Student: The target is a LytTR family transcriptional regulator from Neolewinella, and the sequence used, perhaps a single domain of it, is: MAFQSGQLTITSDPRSPDPRRDRIYVHYKKRMTRIMTSEIRYVEANRAYCHLVTTDGREFTLSLSLGALERQLPQGNIIRIHRSYLANVLHIDGIGDKALRTGKKTLPLSRNCREELFRRIRVIGKG
The starting design is an antibody Fv, with this heavy and light variable domain pair: VH: QVQLVQSGAEVKKPGASVKVSCKASGYDIVDYGVSWVRQAPGQGIEWMGWILRRFGVKNYAQKVQGRVTMTTDRSTSTAYMDLRSLRSDDTAVYYCARTVYNPADDDDESFGMDVWGQGTTVTVSS VL: DVVMTQSPLSLPVTLGQPASISCRSSQSVVDDDGFTLLNWFQQRPGQSPRRLIYKASDRASGVPDRFSGSGSGTDFTLKISRVEAEDVGFYYCMQMLGTTDTFGGGTKVEIK
Every structure and every outcome we discuss is computed by a prediction model; no assay has measured any of it.

Student: Numbering runs sequentially along each chain. The first design makes one edit, light Phe35Leu, in the first light-chain CDR loop. What happens when that aromatic ring becomes a smaller, branched side chain?

Tutor: Predicted affinity is essentially unchanged, so the template stays as it is. Phe35 packs against the target's Arg83, a loop residue, and Leu35 does the same. The likely reason is that this spot needs a greasy surface beside the arginine, not specifically a ring.

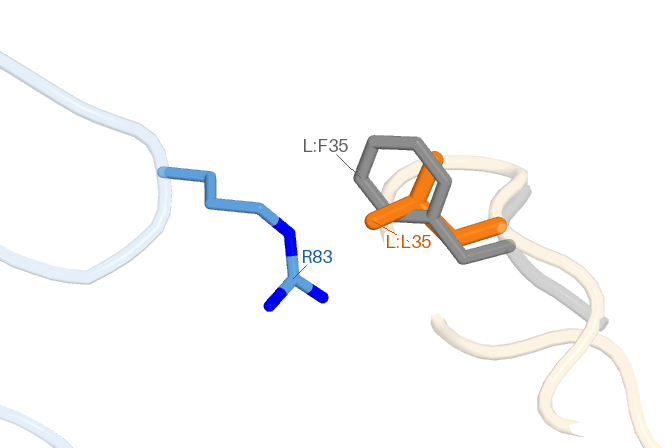
Light Phe35Leu beside target Arg83, with the old side chain in gray, the new one in orange and the target in blue. Each close-up shows one of several predicted models, with close polar atoms joined by dashes; some don't hold up in repeat predictions, and the text doesn't count them.

Student: Next is heavy Phe55Asn, in the second heavy-chain CDR loop. How does a small polar side chain do in place of this ring?

Tutor: It is predicted to bind more weakly, and the template is kept. Phe55 covers a wide patch of the target's strands: Glu44, Ala45, Asn46, Tyr49, Cys50, His51 and Thr61. Its backbone also hydrogen-bonds to Thr61. Asn55 keeps only hydrogen bonds to His51 and Thr61. Nearby, heavy Arg53 picks up a salt bridge with Glu44, but heavy Asp107 loses its own with Lys98. Presumably two polar contacts cannot repay the loss of so much nonpolar packing.

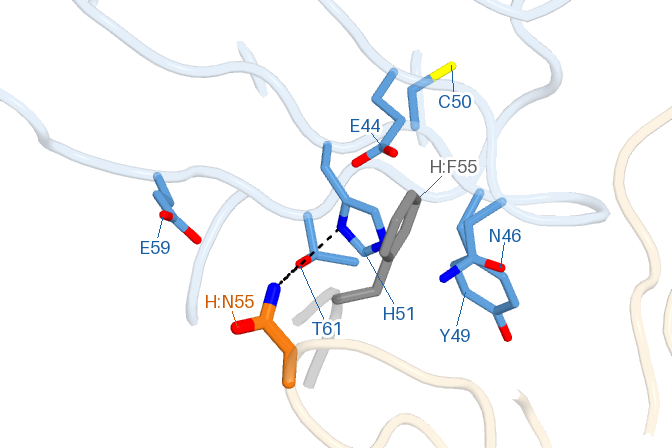
Heavy Phe55Asn among target residues Glu44, Asn46, Tyr49, Cys50, His51, Glu59 and Thr61.

Student: The third design combines heavy Pro103Met, light Asp32Glu and light Phe35Leu. The first is in the third heavy-chain CDR loop, the other two in the first light-chain loop. How does the set fare?

Tutor: The calculation favors it, and all three edits enter the template. Before the change, heavy Pro103 only grazes the target's His82 and light Asp32 only grazes Ser65. Met103 now reaches lightly toward Ser84 as well, and Glu32 toward Gly67. Leu35 still packs on Arg83, where light Asp33 now packs too. Leu35 alone made no difference, so the gain probably needs Met103, Glu32 or the combination, but nothing here separates them. The direct contacts are too slight to explain it fully.

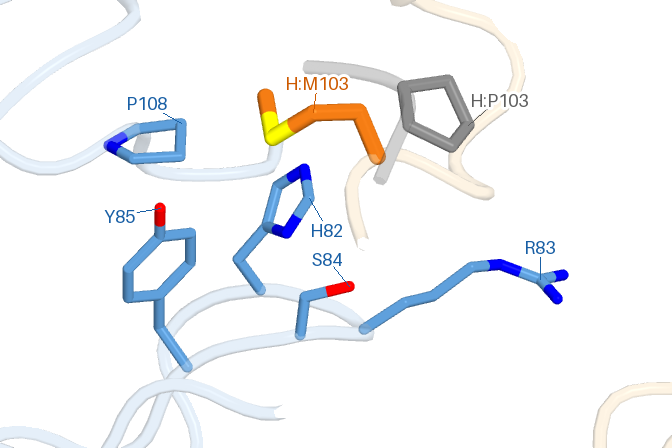
Heavy Pro103Met near target residues His82, Arg83, Ser84, Tyr85 and Pro108.

Student: On that template, the next design carries heavy Arg54Lys/Tyr101Arg/Asp105Glu. Arg54 is in the second heavy loop, and the others are in the third. Two of these edits keep the charge and one adds a positive charge. What is the result?

Tutor: It ranks far worse, so none of the three is carried forward. Arg54 forms a salt bridge with the target's Glu44, and Lys54 keeps it while also packing on Glu44 and His51. Tyr101 packs on Asn46 and Arg47, whereas Arg101 touches only Arg47. Asp105 makes slight contact with His82, and Glu105 packs on Ser110 instead. One plausible cost is the new positive charge set against Arg47, but the edits came together and the contacts don't account for so large a drop.

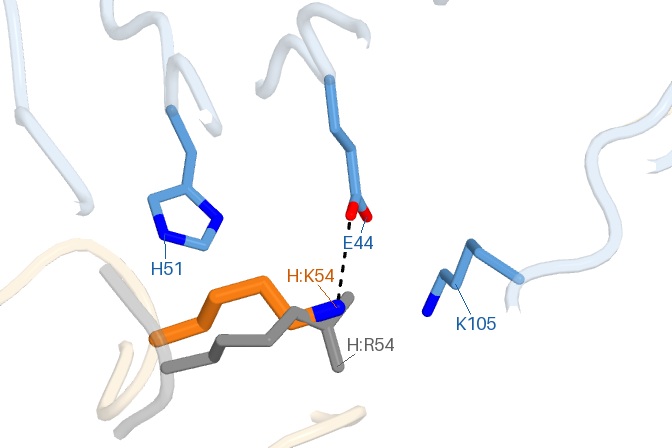
Heavy Arg54Lys with target residues Glu44, His51 and Lys105.

Student: Now position 101 is changed alone: heavy Tyr101Ala removes nearly the whole side chain. Does the design suffer?

Tutor: Hardly at all; the edit is predicted to be harmless, though it brings no gain, and Tyr101 stays in the template. Ala101 gives up the packing on Asn46 but still touches Arg47. Meanwhile the neighboring heavy Asn102 gains a hydrogen bond to the backbone of the target's Ala45, which may offset the loss.

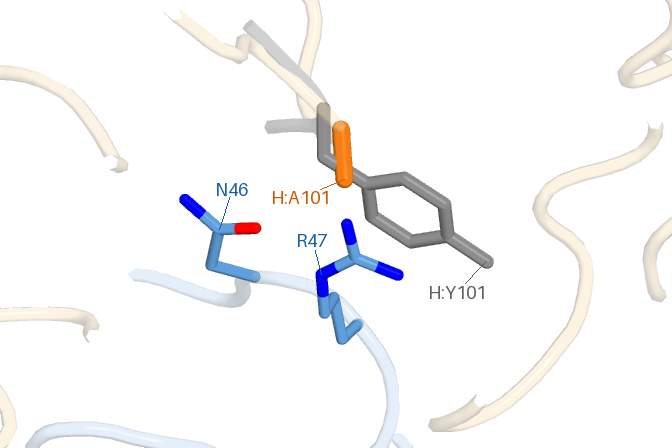
Heavy Tyr101Ala near target residues Asn46 and Arg47.

Student: The next edit is light Met96Glu, in the third light-chain CDR loop. Met96 lies close to the target's Arg47. Does a negative charge there help or hurt?

Tutor: It is predicted to be very harmful, and Met96 stays. Opposite charges might suggest a new salt bridge, yet none forms: Glu96 makes the same faint contact with Arg47 that Met96 did. The contacts leave the size of the loss unexplained. What the result does show is that being near an arginine is not enough to make an acidic residue useful.

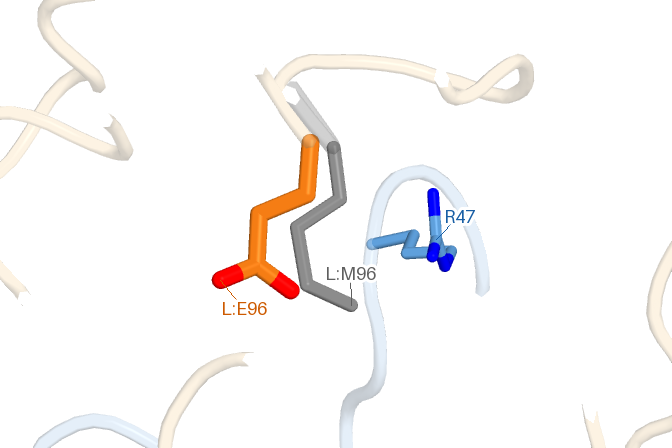
Light Met96Glu near target residue Arg47.

Student: Another triple follows: heavy Arg54Tyr/Val57Ser with light Leu35Asp. In the template, Arg54 bridges to Glu44, Val57 packs on Tyr49 and Leu35 packs on Arg83. What becomes of those contacts?

Tutor: The design is strongly disfavored by the calculation, and the template stands. The model doesn't settle on a reliable placement for the variant, so there are no new contacts to read. Tyr54 has no positive charge to offer Glu44, and Ser57 and Asp35 are both less greasy than what they replace. Any of these could contribute, but the design can't say which matters most.

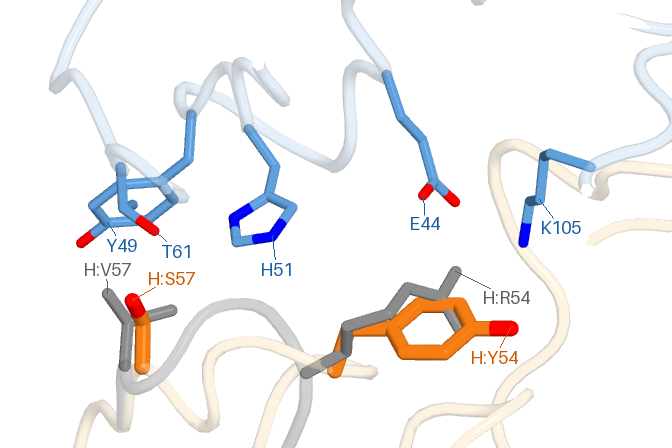
Heavy Arg54Tyr and Val57Ser, laid onto the earlier design's pose, with target residues Glu44, Tyr49, His51, Thr61 and Lys105.

Student: What about heavy Arg54His with light Leu35Glu/Met96Lys? That touches the Glu44 salt bridge, the packing on Arg83 and the residue beside Arg47 all at once.

Tutor: Predicted affinity decreases sharply, and nothing is carried forward. Again the model gives no dependable pose. Histidine is a weaker and less certain positive charge than arginine, so a poorer partnership with Glu44 is one possible cause. Lys96 also puts a positive charge near Arg47, but the three effects remain tangled.

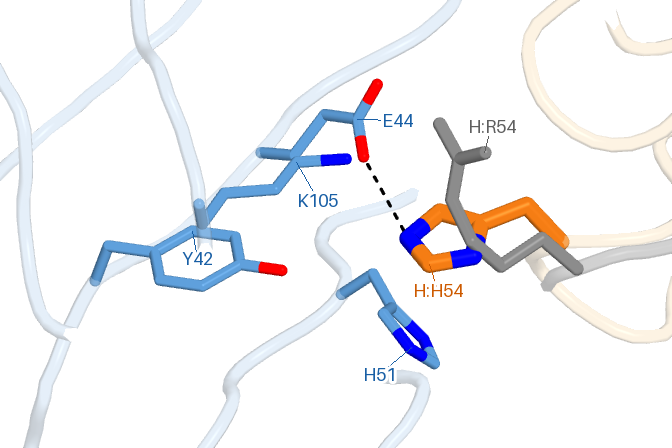
Heavy Arg54His with target residues Tyr42, Glu44, His51 and Lys105.

Student: Arg54His returns, now in heavy Arg54His/Tyr101Phe with light Glu32Phe. Tyr101 keeps its ring but loses its hydroxyl, and Glu32, which lies lightly against Ser65 and Gly67, becomes aromatic. Where does this one rank?

Tutor: Far below the template, which is retained, and once more the predicted pose is too uncertain to interpret. Since removing most of Tyr101 was tolerated, losing only its hydroxyl seems an unlikely culprit by itself. His54 and Phe32 are the likelier suspects, though the design cannot divide the blame between them.

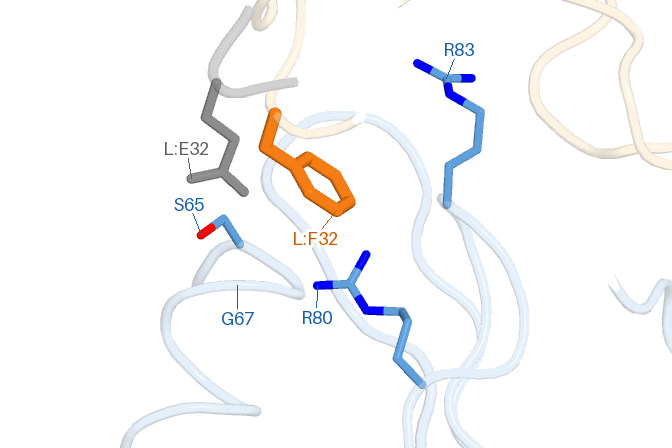
Light Glu32Phe near target residues Ser65, Gly67, Arg80 and Arg83.

Student: Light Thr99Asn is a single edit in the third light-chain loop. Thr99 packs on the target's Tyr49. What does asparagine do there?

Tutor: It is predicted to bind more tightly, and Asn99 joins the template. Its side chain hydrogen-bonds to the backbone of Ala48, in a target loop, in place of the packing on Tyr49. On the heavy chain, Arg54 now also packs on His51, and Asn102 hydrogen-bonds to the backbone of Ala45. A longer polar side chain that can satisfy exposed backbone is a reasonable explanation.

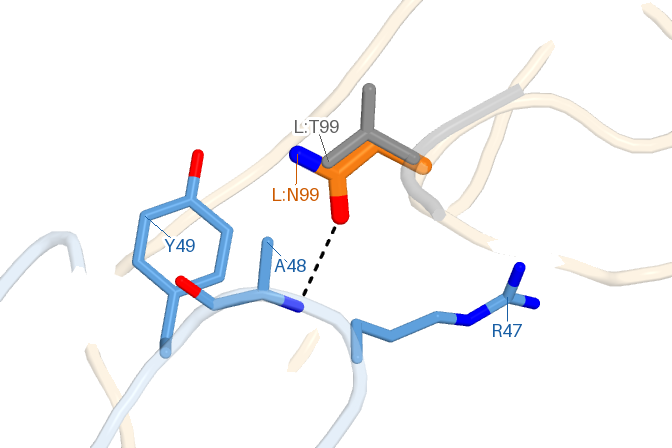
Light Thr99Asn with target residues Arg47, Ala48 and Tyr49.

Student: Light Ala60Ser is in the second light-chain loop, where Ala60 has no steady contact with the target. Does a small hydroxyl change anything?

Tutor: Not noticeably: the two designs rank about level, and Ala60 remains. Ser60 doesn't reach the target either. Small shifts appear elsewhere, with heavy Ala104 gaining a backbone hydrogen bond to His82 and Arg54 losing its packing on His51. A neutral result fits a position away from the interface.

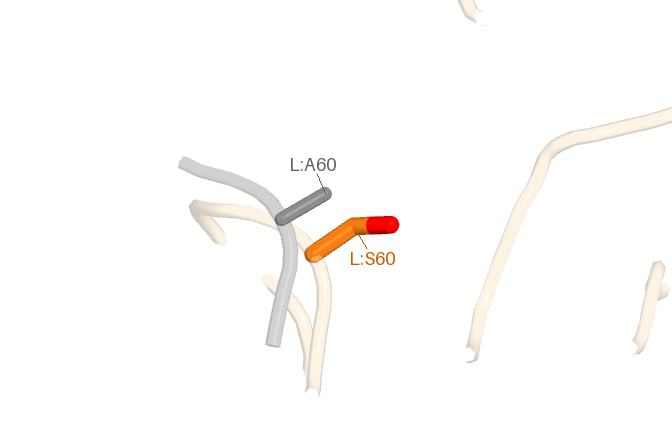
Light Ala60Ser, with no target residue close enough to be drawn.

Student: Back in the second heavy loop, heavy Val57Ile adds a single carbon to a side chain that packs on Tyr49. Is the extra bulk useful?

Tutor: No, the design ranks worse and Val57 is kept. Ile57 still packs on Tyr49, so the listed contacts don't reveal the problem. The extra carbon may simply be a tight fit, but that is a guess.

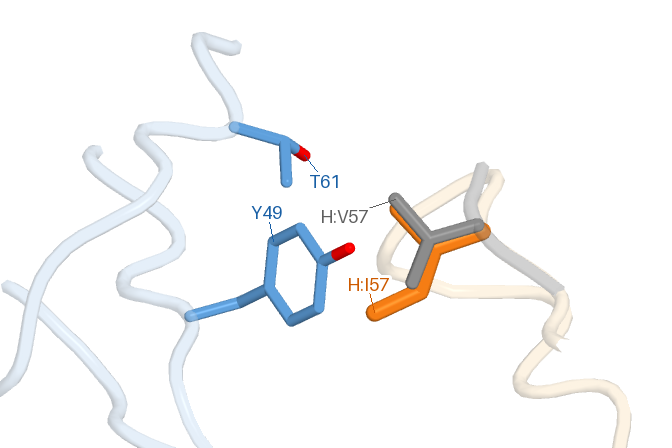
Heavy Val57Ile near target residues Tyr49 and Thr61.

Student: Heavy Ala104Ile enlarges a residue in the third heavy loop that has no steady target contact of its own. How does it rank?

Tutor: About even with the template, which doesn't change. The backbone of Ile104 hydrogen-bonds to His82, while light Glu32 bonds to the backbone of Gly67 and light Asp33 forms a salt bridge with Arg80. Against that, Arg54 stops packing on His51 and Asn102 loses its bond to the backbone of Ala45. Gains and losses plausibly cancel.

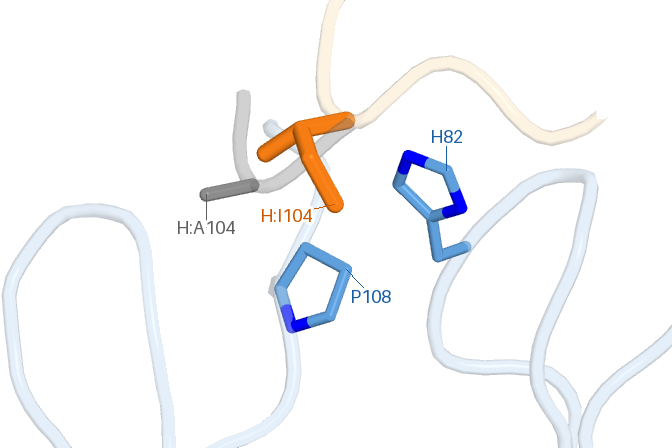
Heavy Ala104Ile near target residues His82 and Pro108.

Student: And heavy Ala104Val, a smaller step at the same place?

Tutor: This too is predicted to be harmless without being helpful, so Ala104 stays. Val104 packs on the target's Tyr85, but Arg54 again loses its packing on His51. One modest nonpolar contact probably adds little here.

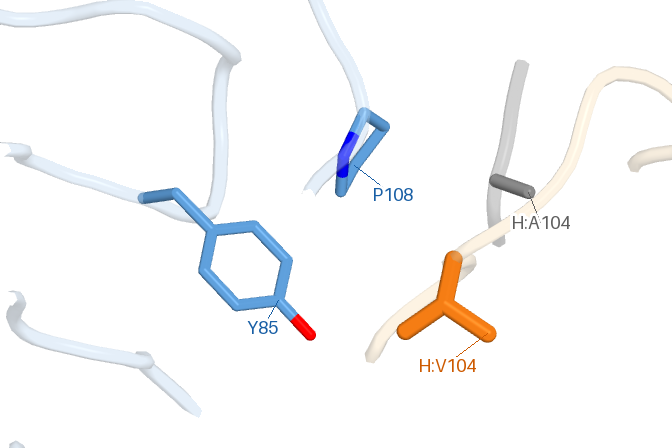
Heavy Ala104Val near target residues Tyr85 and Pro108.

Student: Heavy Gly33Glu is in the first heavy-chain loop. Gly33 has no side chain and no steady contact, and the edit introduces a negative charge. What follows?

Tutor: Predicted affinity increases, and Glu33 enters the template. It forms a salt bridge with Arg47, packs on it and hydrogen-bonds to Asn46. Heavy Asn59 also gains a hydrogen bond to Tyr49, and light Asn99 packs there, while Tyr101 gives up its packing on Asn46. The simplest reading is that an acid has found a well-placed basic partner.

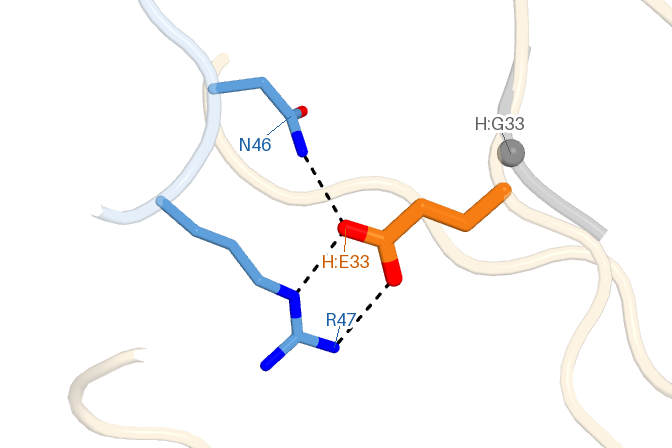
Heavy Gly33Glu with target residues Asn46 and Arg47.

Student: Which design ends up best, then?

Tutor: The last one. It carries heavy Gly33Glu/Pro103Met and light Asp32Glu/Phe35Leu/Thr99Asn, it is predicted to bind far more tightly than the start, and its modelled interface is confident. Its sequence is: VH: QVQLVQSGAEVKKPGASVKVSCKASGYDIVDYEVSWVRQAPGQGIEWMGWILRRFGVKNYAQKVQGRVTMTTDRSTSTAYMDLRSLRSDDTAVYYCARTVYNMADDDDESFGMDVWGQGTTVTVSS VL: DVVMTQSPLSLPVTLGQPASISCRSSQSVVDEDGLTLLNWFQQRPGQSPRRLIYKASDRASGVPDRFSGSGSGTDFTLKISRVEAEDVGFYYCMQMLGNTDTFGGGTKVEIK

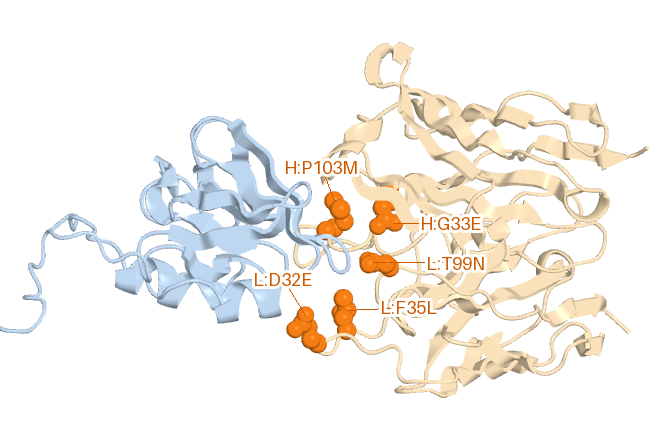
The whole final complex, target in pale blue and binder in pale orange, with the side chains that differ from the start as orange spheres.

Student: What does this target want from a binder?

Tutor: The predictions favor a large aromatic at heavy 55, spread over the strand patch from Glu44 to His51 and Thr61; asparagine there is costly. Beside it, they favor valine at heavy 57, since isoleucine ranks worse.

The target's charges want matching partners. Glu33 on the heavy chain and Asp101 on the light chain pair with Arg47, and light Asp31 and Asp33 pair with Arg83, though those three aspartates were never varied. Arg54 pairs with Glu44, and every design that replaces it ranks far worse, but always alongside other edits, so its own weight is uncertain.

At light 35, leucine serves as well as phenylalanine against Arg83; acids appear there only in failed combinations. Asparagine at light 99 is favored for reaching the backbone of Ala48. Heavy 101 tolerates alanine, and heavy 104 accepts alanine, valine or isoleucine, so neither looks like a place to gain much.

The clearest thing to avoid is glutamate at light 96. Charge helps where it meets a partner, as at heavy 33, and proximity alone doesn't guarantee that.